The target is a sensor of an ECF-type sigma factor from Bacteroidota, or possibly one domain of it.

Target sequence: MKTLRIYTLFFALISLAFSAQAQGRRGGQRGEKIDAARTAFLTDKMKLTPEQAQKFWPLYNEFDAKRKELRQKGRPFKGQNLETLSDAQIKDQMTLMFDNRQKELNLDKEYADKFQKVISVRQLAAMYKGEREFTKALLQKLNESKVGPAED

Starting minibinder sequence: MTDEEIFELLIRFAEDPGGSTLSDDELEAIIDFLADHADNPDAQRLLEEAERELERRRRRRRRRR

All structures and effects on binding here are computed predictions, not measurements.

Does changing the binder's Thr2 to Ser make it stick better to the target? No, predicted binding stays roughly where it was. Either side chain, in the binder's opening loop, rests against the target's Lys68, so threonine's extra methyl group seems to add little. The starting design remains the parent, the best design so far, on which the next round builds.

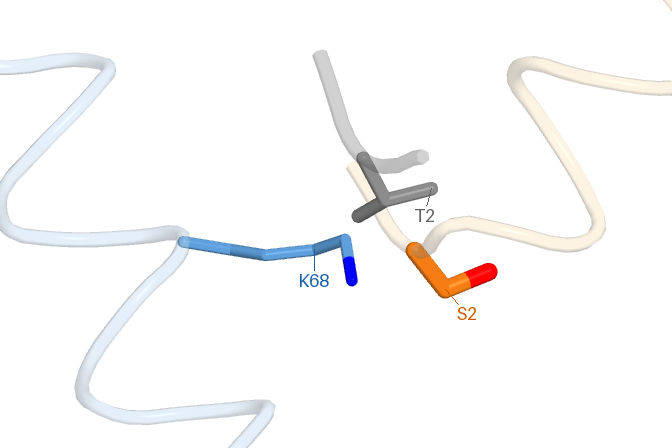
Thr2 to Ser beside the target's Lys68, with the old side chain gray, the new one orange and target residues blue. Each close-up shows one of several predicted models, with close polar atoms joined by dashes; the text counts only contacts that most of the models share.

How would you describe the impact of Glu4 to Thr, in the binder's first helix? Strongly positive, the prediction says. Glutamate lies against the target's Gly31 and Asp35, placing one negative charge near another. Threonine still touches both, hydrogen-bonds to Asp35 and also meets the target's Ile34. Trading repulsion for a hydrogen bond probably explains the gain, and Thr4 joins the parent.

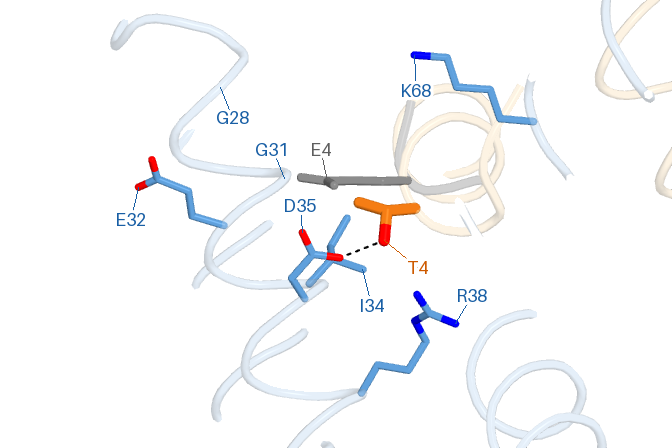
Glu4 to Thr among target residues including Gly31, Ile34 and Asp35.

Is a variant with Glu8 to Asp, Asp32 to Asn and Phe33 to Val likely to gain or lose affinity? It is predicted to lose a great deal, and has no reliable bound position. In the parent, Glu8 touches the target's Arg30 and hydrogen-bonds to its Gly31 backbone, while in the binder's second helix Asp32 forms a salt bridge with the target's Arg75 and Phe33 covers its Thr135. Shorter reach, lost charge or lost bulk could each be responsible. The parent stands.

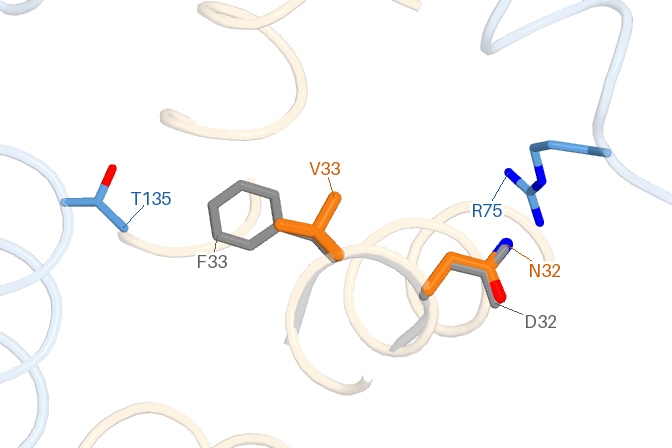
Asp32 to Asn and Phe33 to Val, laid onto the parent's pose near the target's Arg75 and Thr135.

Do His37 to Tyr and Ala43 to Gly tighten the binder's hold? Yes, they improve predicted binding. In the second helix, histidine lies against the target's Thr135; tyrosine hydrogen-bonds to it and spreads over Arg132, Lys136 and Leu139 too. The binder's Leu34 and Leu46 now meet that Leu139, and its Asp36 backbone bonds to the target's Arg132, though its Arg45 leaves the target's Asn143. Position 43, in the third helix, only grazes the target either way. The broader ring is a plausible cause, but the replacements come together, and both are kept.

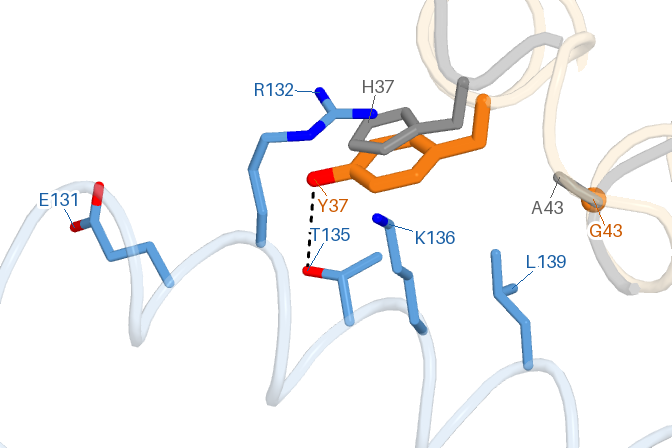
His37 to Tyr and Ala43 to Gly, with the target's Arg132, Thr135, Lys136 and Leu139.

What effect do Phe7 to Val and Leu10 to Phe have on binding? A strongly negative one is predicted, with no dependable docked structure. The parent's Phe7 sits among the target's Ile34, Phe134, Thr135 and Leu138, while Leu10 merely brushes its Leu139 and Leu142. Valine may underfill the first site, or phenylalanine may crowd the second. Neither is retained.

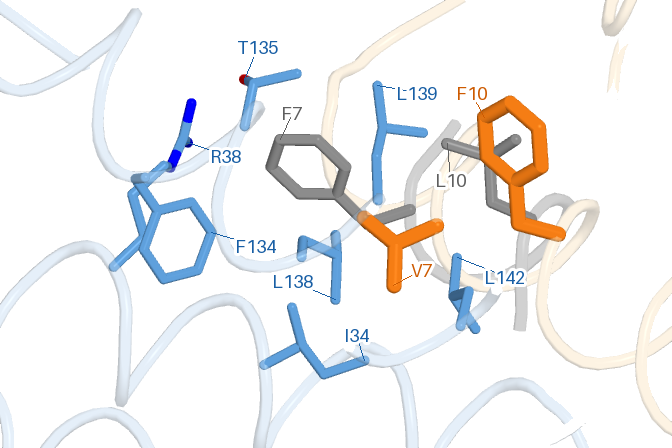
Phe7 to Val and Leu10 to Phe near the target's Ile34, Phe134, Leu138 and Leu142.

Would Leu10 to Val alone gain or lose affinity? It is predicted to lose. Valine skims the target's Leu139 and Leu142 just as leucine does, but the binder's Ile11 loses the target's Phe18, and its Leu46 loses the target's Leu139. Leu10 may help position its neighbors, and it stays.

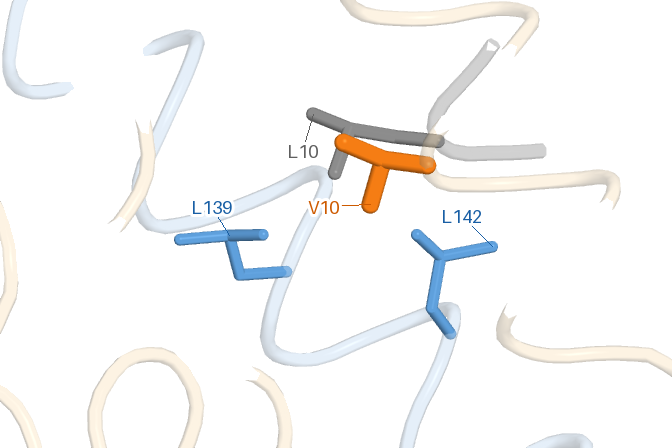
Leu10 to Val beside the target's Leu139 and Leu142.

Does the binder stick better with Leu10 to Trp and Glu15 to Tyr? No, predicted binding is much worse, and the variant cannot be placed with confidence. Tyrosine cannot make the salt bridge from Glu15 to the target's Arg30, and tryptophan may be too bulky for leucine's place. Either could matter, and the parent is unchanged.

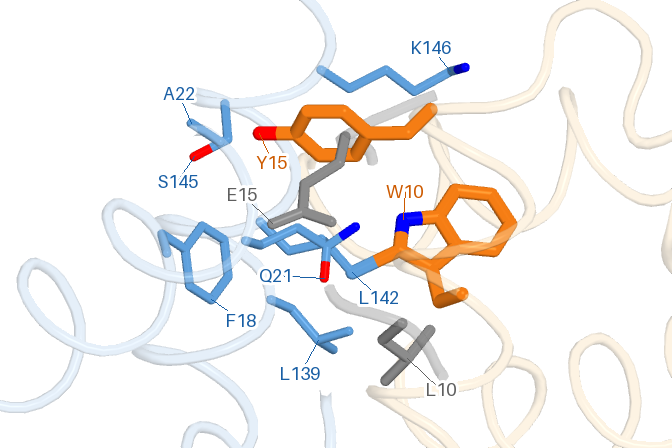
Leu10 to Trp and Glu15 to Tyr, with the target's Phe18, Gln21, Leu139 and Leu142.

How would you describe the impact of Glu8 to Val, Asn40 to Asp and Asp42 to Asn? Positive, according to the prediction. Valine stays against the target's Arg30 but gives up Gly31. In the loop before the third helix, Asp40 settles against the target's Lys136, which asparagine scarcely reaches, and the binder's Asp39 gains a salt bridge to the target's Arg132. Asn42 preserves aspartate's contacts with the target's Leu139, Gln140 and Asn143, including the hydrogen bonds to Asn143. An acidic loop plausibly suits this basic patch, though no single replacement can take the credit. All three carry forward.

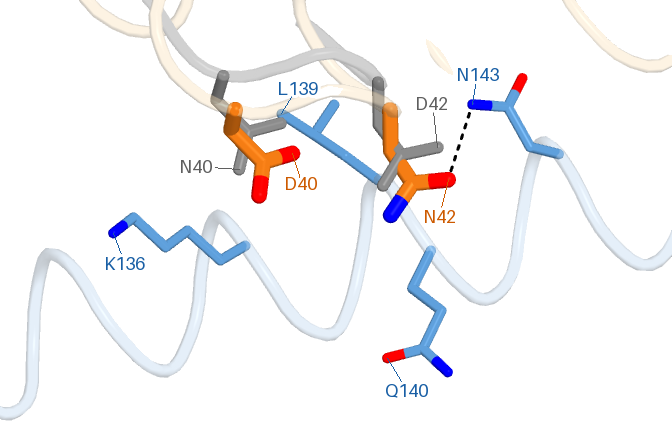
Asn40 to Asp and Asp42 to Asn facing the target's Lys136, Leu139, Gln140 and Asn143.

Should Glu5 to Thr, Phe33 to Leu and Gly43 to Met raise or lower affinity? They are predicted to lower it sharply, leaving the binding arrangement uncertain. Threonine cannot keep Glu5's salt bridge with the target's Lys68, leucine removes the ring lying on its Thr135, and methionine adds bulk near its Leu139. The causes cannot be separated, and all three are dropped.

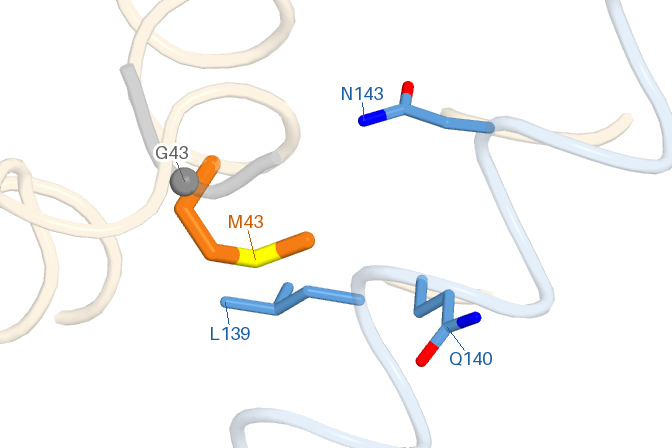
Gly43 to Met, laid onto the parent's pose near the target's Leu139, Gln140 and Asn143.

Does Phe7 to Leu make the binder stick better? No, predicted binding is about the same. Leucine keeps the target's Ile34 and Leu138 but loses Phe134 and Thr135, while the binder's Thr4 gains a hydrogen bond to the target's Arg38, perhaps compensating. An aromatic ring appears unnecessary here, although the parent keeps Phe7.

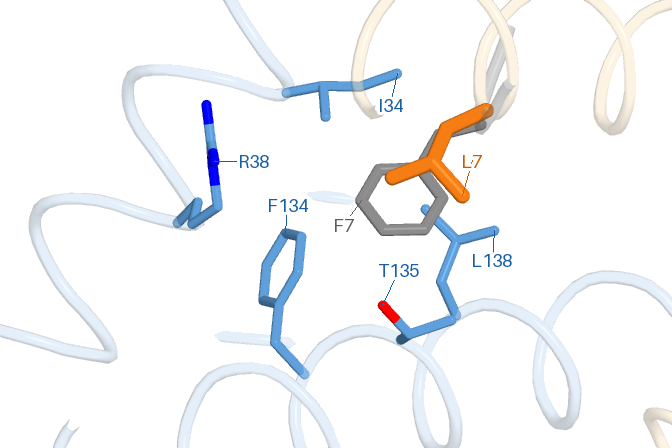
Phe7 to Leu among the target's Ile34, Arg38, Phe134, Thr135 and Leu138.

What is the impact of Val8 to His with Ile11 to Glu? Negative, in the prediction. Histidine touches the target's Arg30 as valine does. Glu11 forms a salt bridge with that arginine and keeps the target's Leu142, but loses isoleucine's packing on Phe18 and Ile34. The binder's Thr4 also leaves the target's Ile34, its Glu5 loses the target's Lys68, and its Asp3 nears the target's like-charged Asp64. A new salt bridge may be poor payment for putting charge in a greasy patch. The parent stands.

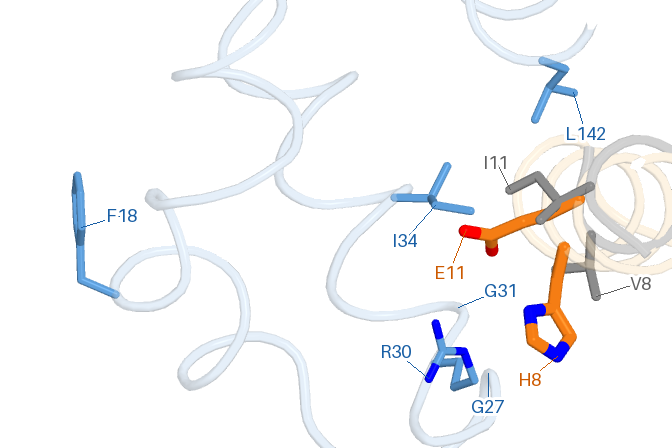
Val8 to His and Ile11 to Glu near the target's Phe18, Arg30, Ile34 and Leu142.

Is the variant with Thr4 to Tyr and Arg12 to Lys likely to gain or lose affinity? A loss is predicted. Tyrosine still touches the target's Gly31 and Asp35, but lacks threonine's hydrogen bond to Asp35 and its contact with Ile34. The binder's Phe7 and Leu46 also lose the target's Thr135 and Leu142, respectively. Position 12 hardly reaches the target's Arg30 in either form, so suspicion falls on the large ring. Neither replacement is kept.

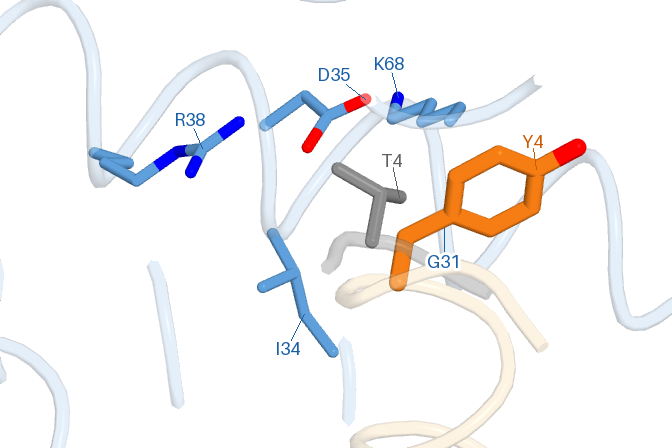
Thr4 to Tyr beside the target's Gly31, Ile34 and Asp35.

Does Tyr37 to Gln improve the binder's grip? No, it weakens predicted binding. Glutamine retains the target's Thr135 but not Arg132, Lys136 or Leu139. The binder's Asp36 and Asp39 lose their bonds to that Arg132, and Leu46 loses that Leu139, though Phe7 picks up the target's Arg38. This lone replacement suggests that tyrosine's broad ring supports the surrounding contacts, and Tyr37 stays.

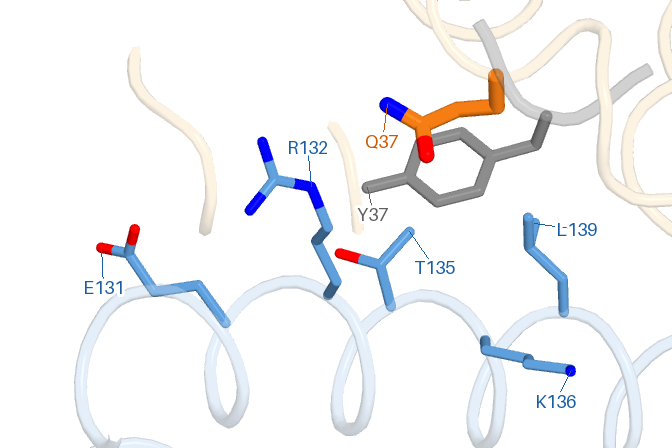
Tyr37 to Gln with the target's Arg132, Thr135, Lys136 and Leu139.

How would you describe the effect of Glu5 to Asp and Asp39 to Trp? Negative, as computed. Asp5 keeps the salt bridge with the target's Lys68 but comes close to its negatively charged Asp35. Trp39 leans on the target's Lys136 and forfeits the salt bridge to Arg132. The binder's Thr2, Asp3 and Asp36 also lose their links to the target's Lys68, Arg71 and Arg132, respectively. Poorer charge matching at either site could explain the result, and the parent is retained.

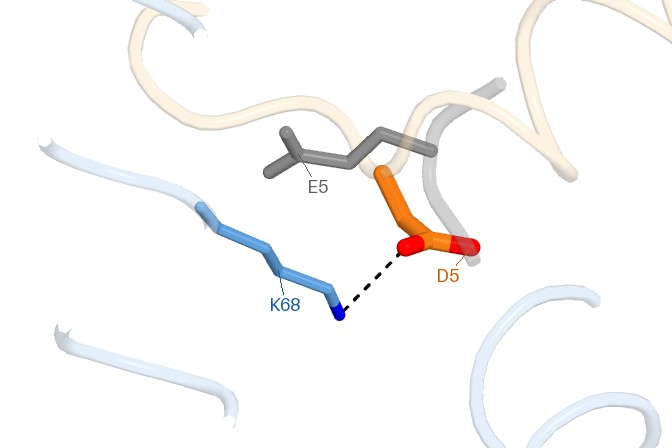
Glu5 to Asp beside the target's Lys68.

Would Val8 to Trp and Thr21 to Glu gain or lose affinity? They are expected to lose it. Tryptophan touches the target's Gly27 as well as Arg30, but the binder's Ile11 loses that arginine, perhaps displaced by the ring. Loop position 21 makes no lasting target contact in either form, so the contacts say nothing of its share. Both are discarded.

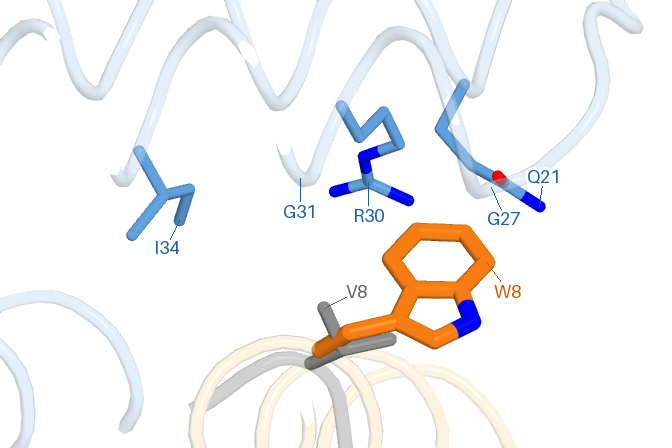
Val8 to Trp near the target's Gly27, Arg30 and Ile34.

Do Asp3 to Glu and Val8 to Gln make the binder stick better? No, predicted binding worsens. Asp3 forms salt bridges with the target's Arg38 and Arg71, whereas the longer glutamate keeps only Arg38. Gln8 trades packing on the target's Arg30 for a hydrogen bond to its Gly27 backbone, and the binder's Thr4 slips off the target's Ile34. Shorter side chains may fit these sites better, so far as a paired change can show. The parent stands.

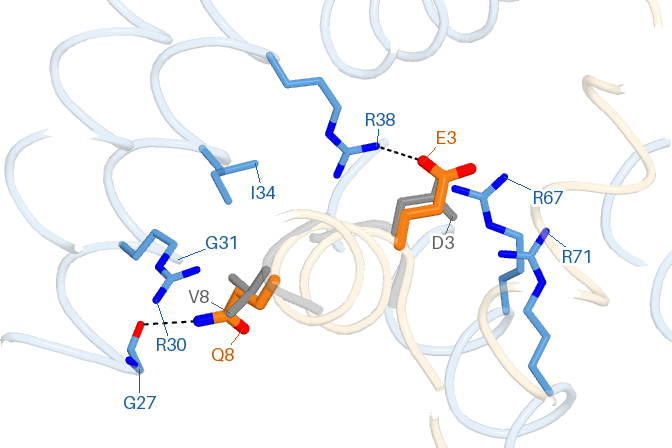
Asp3 to Glu and Val8 to Gln, with the target's Gly27, Arg30, Arg38 and Arg71.

What impact do Met1 to Asn and Phe7 to Gln have? A positive one is predicted. Methionine only grazes the target's Lys68, Arg71 and Gln72, whereas Asn1 lies against its Arg38 and hydrogen-bonds to Tyr60 and Asp64. The binder's Thr2 now bonds to that Asp64 too. Gln7 loses the target's Phe134 but keeps Ile34 and Leu138, adding hydrogen bonds to Arg38 and Thr135. Its carbon stem and amide tip seem to suit this partly greasy, partly polar site. The new bonds apparently outweigh the binder's Thr4 leaving the target's Ile34 and its Glu5 leaving the target's Lys68. The pair enters the parent, with the credit undivided.

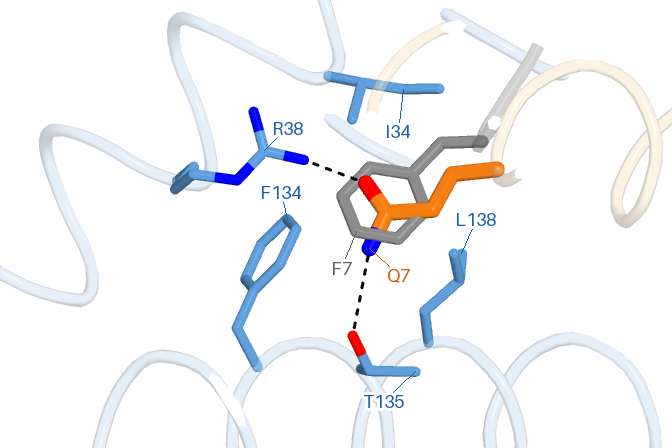
Phe7 to Gln among the target's Ile34, Arg38, Phe134, Thr135 and Leu138.

Is a variant with Asp3 to Trp and Gly43 to Met likely to gain or lose affinity? It is predicted to lose heavily. Trp3 gives up the salt bridge with the target's Arg71, instead lying on Arg38 and hydrogen-bonding to Glu131. Met43 presses on the target's Thr135, Lys136 and Leu139, and the binder shifts. Its Thr4, Glu5 and Gln7 regain contacts, but Asn1 loses the target's Arg38 and Tyr60, and Thr2 loses its bond to the target's Asp64 backbone. Either bulky replacement may force the move, and neither is kept.

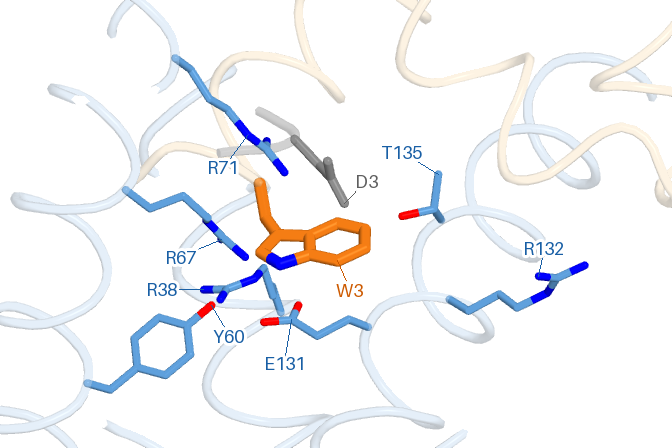
Asp3 to Trp with the target's Arg38, Tyr60, Arg71 and Glu131.

The best design overall carries Asn1, Thr4, Gln7, Val8, Tyr37, Asp40, Asn42 and Gly43. It has a confidently modelled interface and is predicted to bind far better than the start.

Final sequence: NTDTEIQVLLIRFAEDPGGSTLSDDELEAIIDFLADYADDPNGQRLLEEAERELERRRRRRRRRR

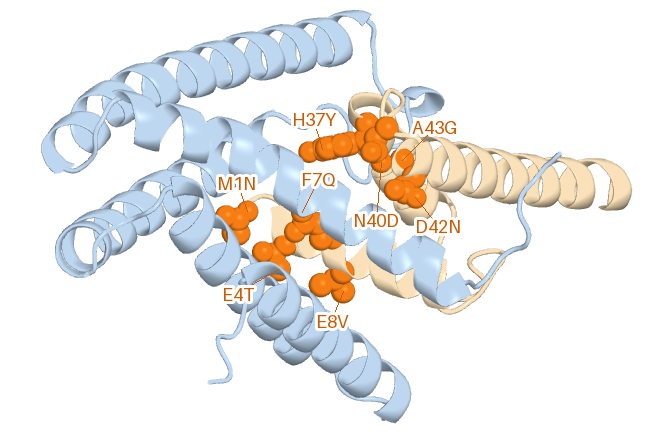
The final complex, with the target pale blue, the binder pale orange and side chains that differ from the start as orange spheres.

The predictions favor a binder that pairs hydrophobic packing with well-placed polar groups. At its beginning, they favor hydrogen-bonding Asn1 and Thr2 near the target's Asp64, small neutral Thr4 against the target's Asp35, and Gln7 reaching the target's Arg38 and Thr135. Compact Val8 and nonpolar Ile11 cover the target's Arg30 and Ile34, with Ile11 extending to Phe18, Leu138 and Leu142, and the binder's Leu10 apparently supporting it. Further along, broad Tyr37, Leu34 and Leu46 gather around the target's Leu139, and Asn42 bonds to the target's Asn143. The binder's acidic Asp3, Glu15, Asp32, Asp39 and Glu49 pair with the target's Arg71, Arg30, Arg75, Arg132 and Lys146, respectively.

The predictions argue against acid close to the target's Asp35, and against shrinking the binder's Leu10 or exchanging its Tyr37 for glutamine. Less certainly, since these changes come only in combinations, they discourage charge at binder position 11, loss of the Phe33 ring, and bulky side chains at positions 3, 4, 8, 10, 39 and 43.